The surface that this nanobody covers on a bacterial RNA 2',3'-cyclic phosphodiesterase combines a helix rich in alanine and phenylalanine, neighbouring beta strands, and the loops around them.

Target sequence: MQPKAMNLQPEKAMPRLFIALPMPEEAQVALEPLCVGLPGVHWTPVDDFHLTLRFIGEVDHATFYEIGEFLSSVVAPPFELRLAGLGVFPPRGLPHTLWAGLEEGCHQHLMALRRRIERVLREAGVPPERRNFVPHVTLGRLTSASPEPRFAAWFARRALFRSIAFPVSAFNLYSSQLRPEGALHLLEASYDFVSGVMERA

Starting nanobody: QLQLVESGGGLVQAGGSLRLSCTASGSTINMGWFRQGPGKEREFVAVIYWGFRSPYYVDSVKGRFTISRDNAKNTLYLQMNSLKSEDTAVYYCAANNDPLNYLLNYWGKGTRVTVSS

Residues are numbered sequentially along each chain, not by an antibody scheme. All structures and outcomes here are computed rather than measured, so real binding may differ. Each mutant is made from the current lead, initially the starting nanobody, and compared with it.

Problem: Is predicted binding impaired by Y56W, just after the binder's CDR2 loop?

Solution: No, it's preserved. Tyrosine rests against target A152, A153 and A156, while tryptophan trades A156 for P149, and binder L104 gains contact with target A159. The larger ring brings no net benefit and is not kept.

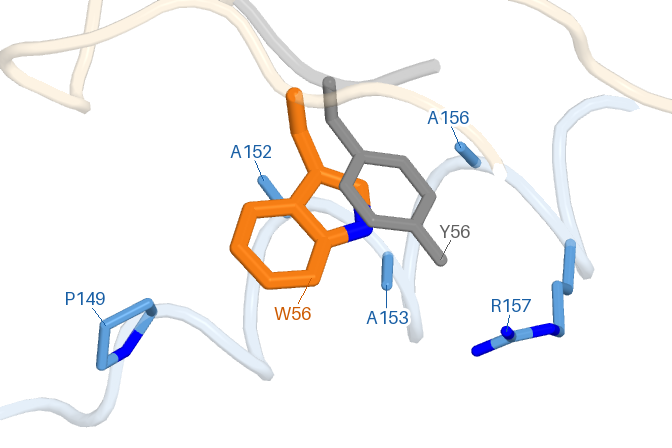
Y56W beside target P149, A152, A153 and A156, with the old side chain gray, the new one orange and the target blue. Here and below, any dashes link polar atoms that lie close in one sampled model; the description keeps to bonds found in a majority of the models.

Problem: Is the computed effect of L100G, in CDR3, on affinity positive, negative, or null?

Solution: Null, so the current lead stays. Leucine's packing against target P91, W99 and V134 gives way to a backbone hydrogen bond with target V88, which binder Y102 now also touches. These gains may offset the lost packing and a lost bond from binder N101 to target A84.

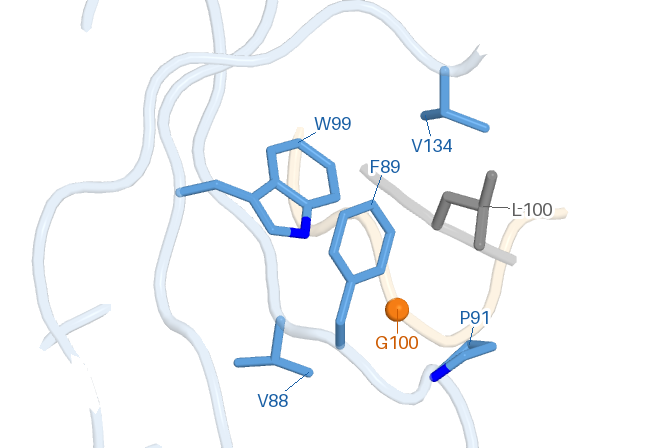
L100G near target V88, P91, W99 and V134.

Problem: Categorise the prediction for Y102V, also in CDR3: affinity-enhancing, affinity-reducing, or affinity-neutral?

Solution: Affinity-reducing. Valine keeps tyrosine's backbone hydrogen bond with target L86 and its contact with F155, and even adds packing on L86. The contacts alone don't explain the drop, though a flat ring may fit against F155 better than a branched side chain.

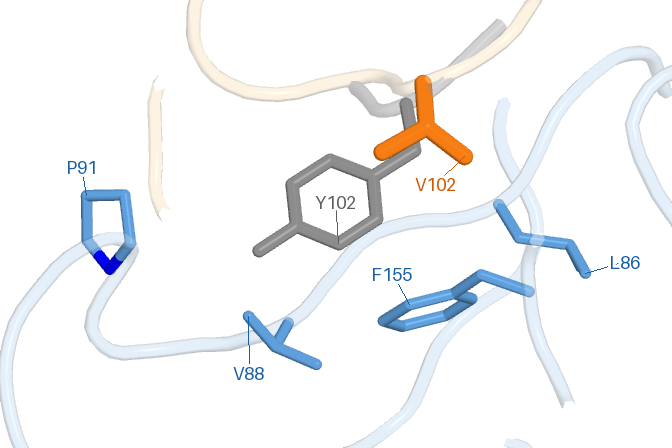
Y102V with target L86, V88, P91 and F155.

Problem: Should the CDR3 change L104K be avoided?

Solution: Yes, predicted binding drops sharply. Leucine only grazes target A159, yet with lysine the binder cannot be placed reliably on the target. There are no trustworthy new contacts to read, but a charge may be unwelcome beside this nonpolar loop residue.

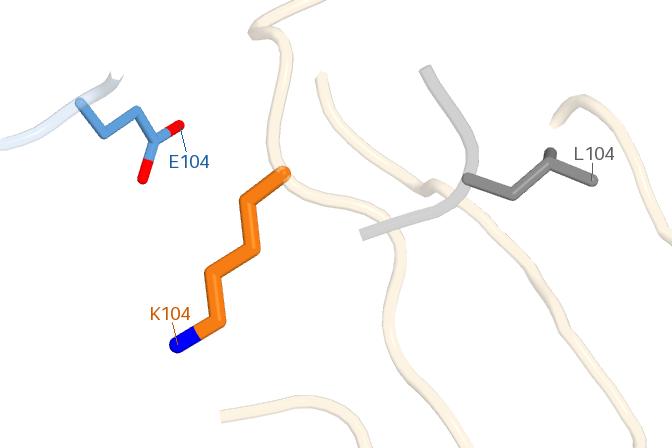
Binder L104K, laid onto the earlier design's pose, near target E104.

Problem: How is modelled binding affected by Y102I?

Solution: Negatively. Like valine, isoleucine retains the backbone bond to target L86 and lies against L86 and F155. An extra carbon doesn't make up for the missing tyrosine, which suggests that hydrophobicity alone is not enough here.

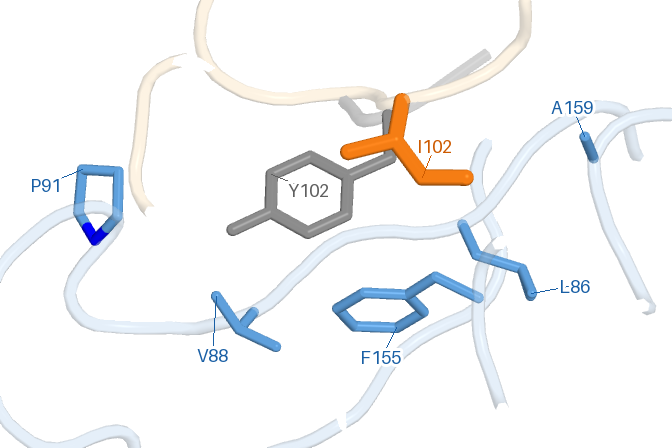
Y102I among target L86, V88, F155 and A159.

Problem: Will S54T, in CDR2, let the binder engage the target more strongly?

Solution: No, it is expected to bind about as strongly. Serine and threonine both just brush target E148, so the added methyl group seems to have little to do. Serine stays.

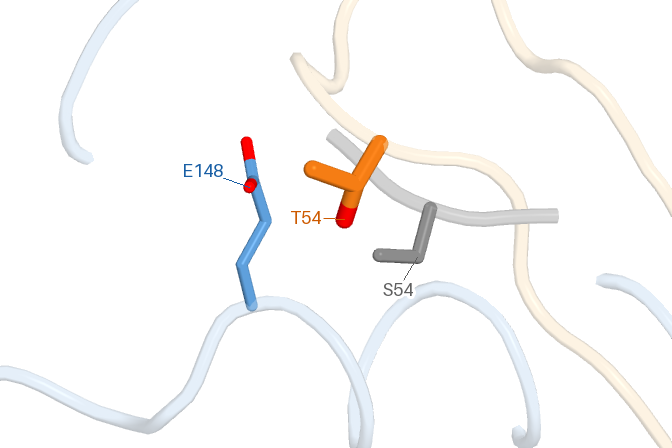
S54T next to target E148.

Problem: Is predicted binding impaired by Y56V?

Solution: Not at all; it's enhanced, and this mutant becomes the current lead. Valine keeps tyrosine's contacts with target A152 and A153 but no longer reaches A156. Alanines make a low, nonpolar helix face, where a compact side chain may settle more easily than either aromatic ring.

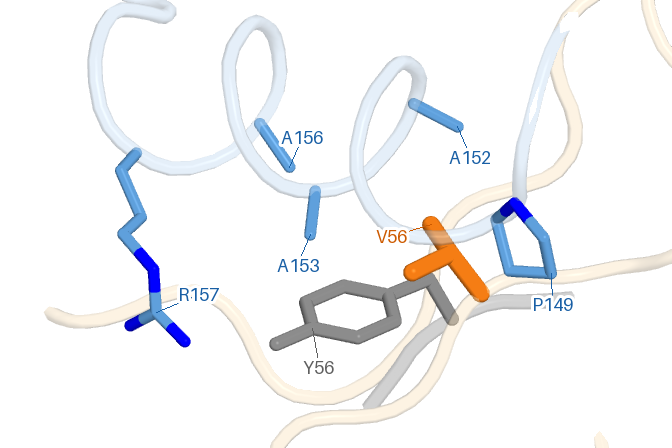
Y56V facing target A152, A153 and A156.

Problem: Is the computed effect of N101F, in CDR3, on affinity positive, negative, or null?

Solution: Strongly negative. Asparagine hydrogen-bonds to the backbone of target A84 and L86 while touching G85 and W99. Phenylalanine keeps only W99, and binder L100 loses target V134. A ring cannot replace the amide's bonds to the strand, which probably accounts for much of the loss.

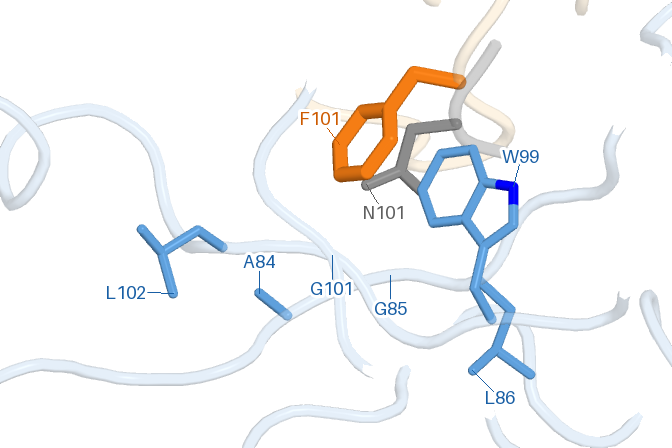
N101F with target A84, G85, L86 and W99.

Problem: Categorise the prediction for P99Y, in CDR3: affinity-enhancing, affinity-reducing, or affinity-neutral?

Solution: Affinity-enhancing, and the change joins Y56V in the current lead. Both proline and tyrosine make only marginal contact with target P91, so the contacts don't explain the gain. Removing proline's backbone constraint might help the loop settle.

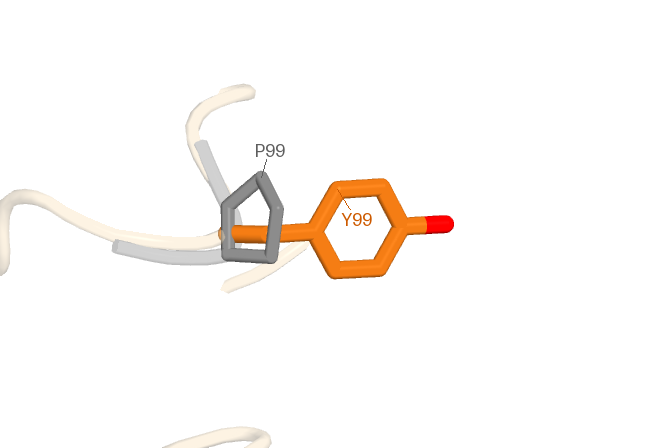
P99Y, with no target residue close enough to be drawn.

Problem: Should the CDR2 change G51N be avoided?

Solution: No, it boosts predicted binding and is carried forward too. Glycine scarcely reaches target P91 and R92, whereas asparagine hydrogen-bonds to the backbone of P91. Binder Y102 also gains packing against target L86 and G87. The amide plausibly gives CDR2 an extra anchor on this target loop.

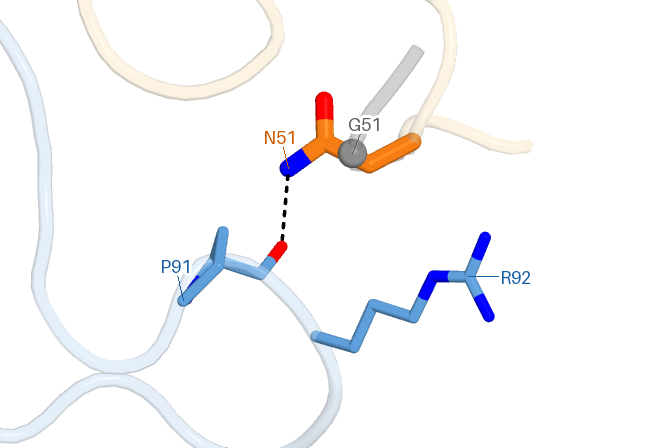
G51N beside target P91 and R92.

Problem: How is modelled binding affected by N101L?

Solution: Very negatively. Leucine sits against target G85, L86 and W99, but asparagine's bonds to the A84 and L86 backbone are gone, and binder Y49 and Y102 lose some packing. Because leucine is close to asparagine in size, missing hydrogen bonds look a likelier cause than bulk for both mutants at this position.

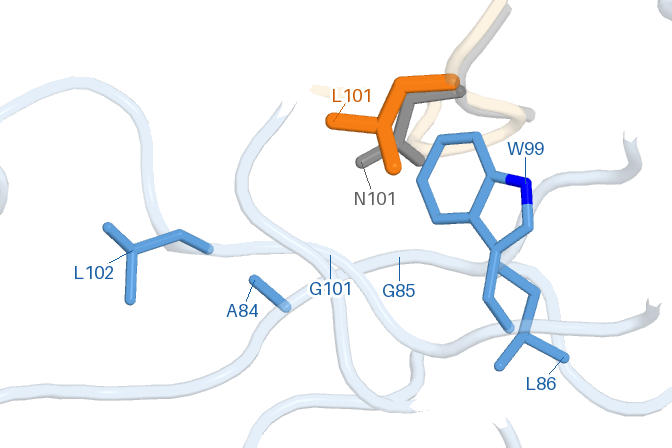
N101L among target A84, G85, L86 and W99.

Problem: Will L104H let the binder engage the target more strongly?

Solution: No, it is expected to bind far less strongly. In the current lead, leucine rests on target A159. Histidine hardly touches it, and neighbouring binder L103 loses target L160, although some contacts form elsewhere. Together with the lysine mutant, this suggests that position 104 needs a nonpolar side chain.

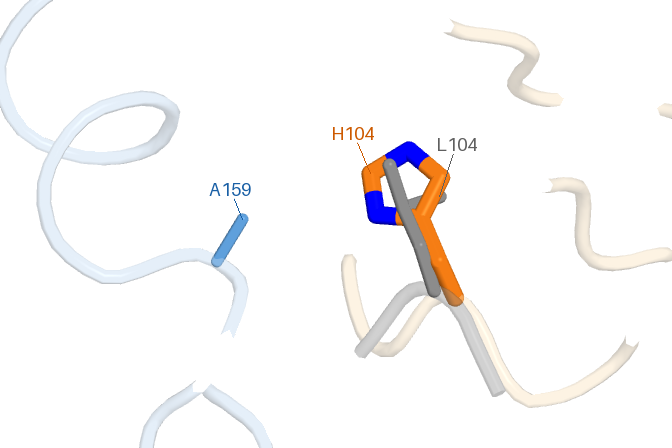
L104H next to target A159.

Problem: Is predicted binding impaired by V56Y, which restores the starting residue?

Solution: Yes, impaired. Tyrosine again adds target A156 to A152 and A153, but binder Y49 loses its packing on A156, and binder F44 loses target R157. The ring may crowd its neighbours off the helix, so one residue's extra contact need not help the whole interface.

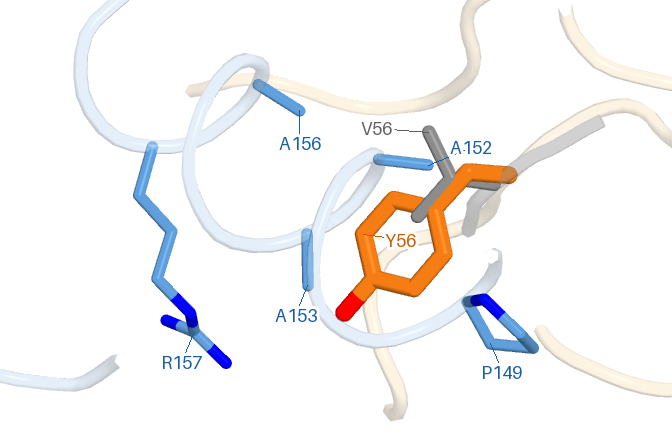
V56Y facing target A152, A153, A156 and R157.

Problem: Is the computed effect of Y102E on affinity positive, negative, or null?

Solution: Strongly negative. Glutamate touches target G85 and L86 but loses G87 and F155, and the binder shifts. The backbone bond with target L86 passes to binder L103, while binder N101 loses its bond to target A84. A carboxylate seems poorly suited to the largely nonpolar site that the ring occupies.

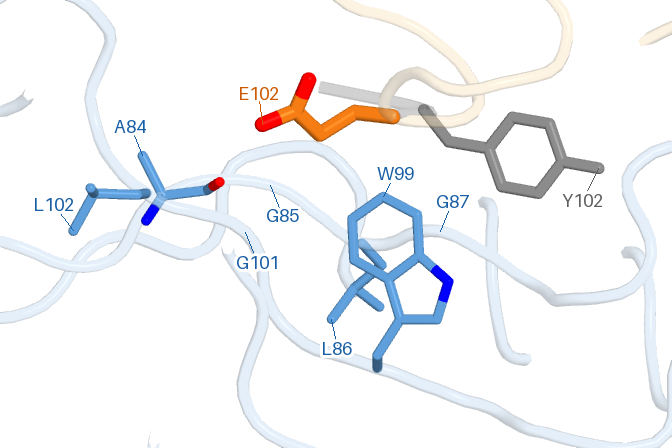
Y102E near target A84, G85, L86 and G87.

Problem: Categorise the prediction for V47F, just before CDR2: affinity-enhancing, affinity-reducing, or affinity-neutral?

Solution: Affinity-reducing. Phenylalanine keeps valine's contact with target A156 and extends to A159, while target L160 exchanges binder L103 for binder F34. The added bulk may disturb how the binder sits over the end of the helix.

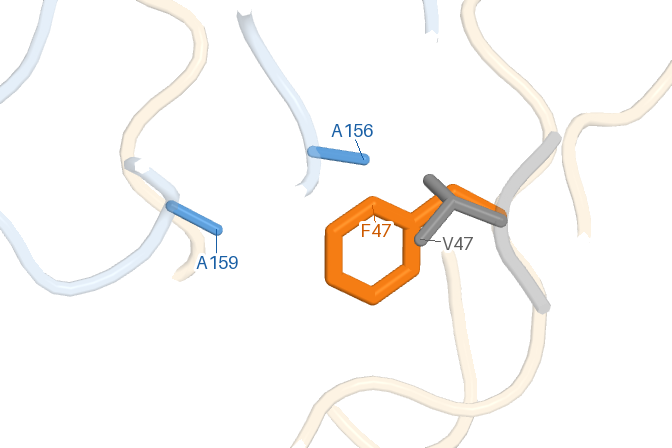
V47F beside target A156 and A159.

Problem: Should the CDR3 change L103G be avoided?

Solution: Not necessarily; it's predicted to be neutral, though it isn't kept. Leucine covers target A84, G85 and L160, whereas glycine only skims the surface. A new hydrogen bond from binder N105 to target E104 may compensate.

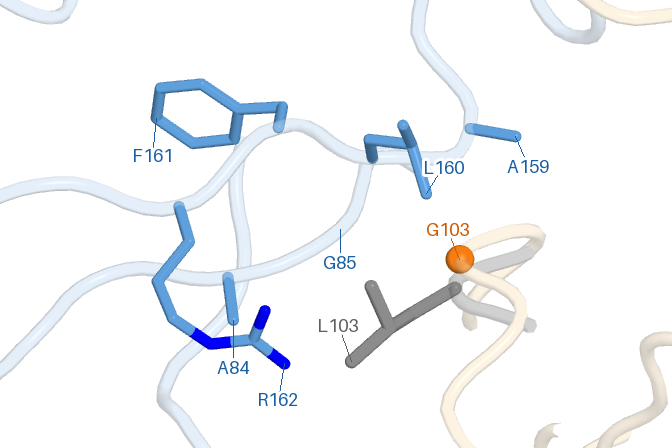
L103G with target A84, G85, A159 and L160.

Problem: How is modelled binding affected by N51P?

Solution: It isn't, really, and asparagine stays. Proline gives up the bond to target P91, and binder F52 and Y102 lose some packing, but binder Y49 gains a hydrogen bond to the backbone of target F155. The P91 bond is apparently not the only way to do well here, and replacing flexible glycine may itself help.

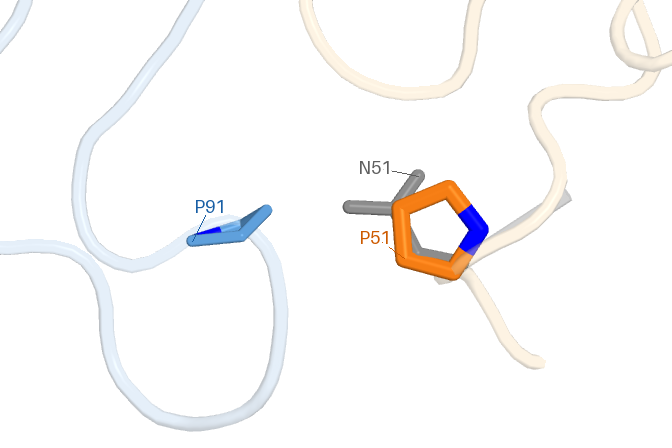
N51P next to target P91.

The best design overall carries G51N, Y56V and P99Y. It is predicted to bind far better than the starting nanobody, with a confidently modelled interface.

Final sequence: QLQLVESGGGLVQAGGSLRLSCTASGSTINMGWFRQGPGKEREFVAVIYWNFRSPVYVDSVKGRFTISRDNAKNTLYLQMNSLKSEDTAVYYCAANNDYLNYLLNYWGKGTRVTVSS

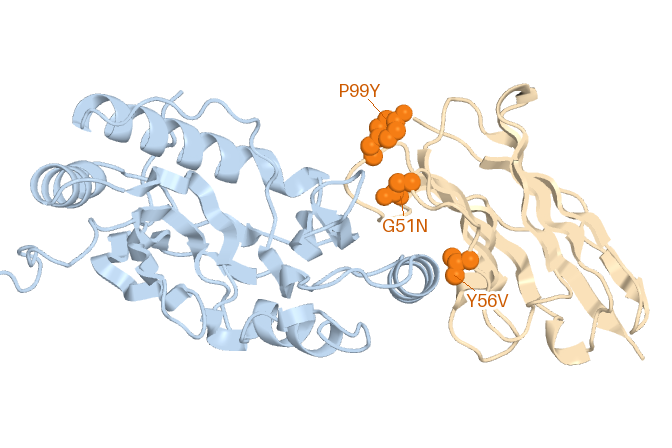
The whole final complex, with the target pale blue, the binder pale orange and the side chains that differ from the start as orange spheres.

The predictions favour a binder that hydrogen-bonds to the target's strand at A84 and L86 while covering the helix from E148 to R157 with nonpolar side chains. In CDR3, that means an amide at 101, tyrosine's ring at 102 against target F155, and nonpolar leucine at 104 by target A159. Over the helix, binder F44, Y49 and F52 supply aromatic packing, though no mutant tests them, and compact valines do better than the rings tried at 47 and 56.

The predictions also favour tyrosine over proline at binder position 99, and asparagine or proline at 51, while 54, 100 and 103 tolerate the changes tried. They argue against hydrophobic replacements at 101, branched or acidic ones at 102, charged or polar ones at 104, and extra bulk against the helix's alanines.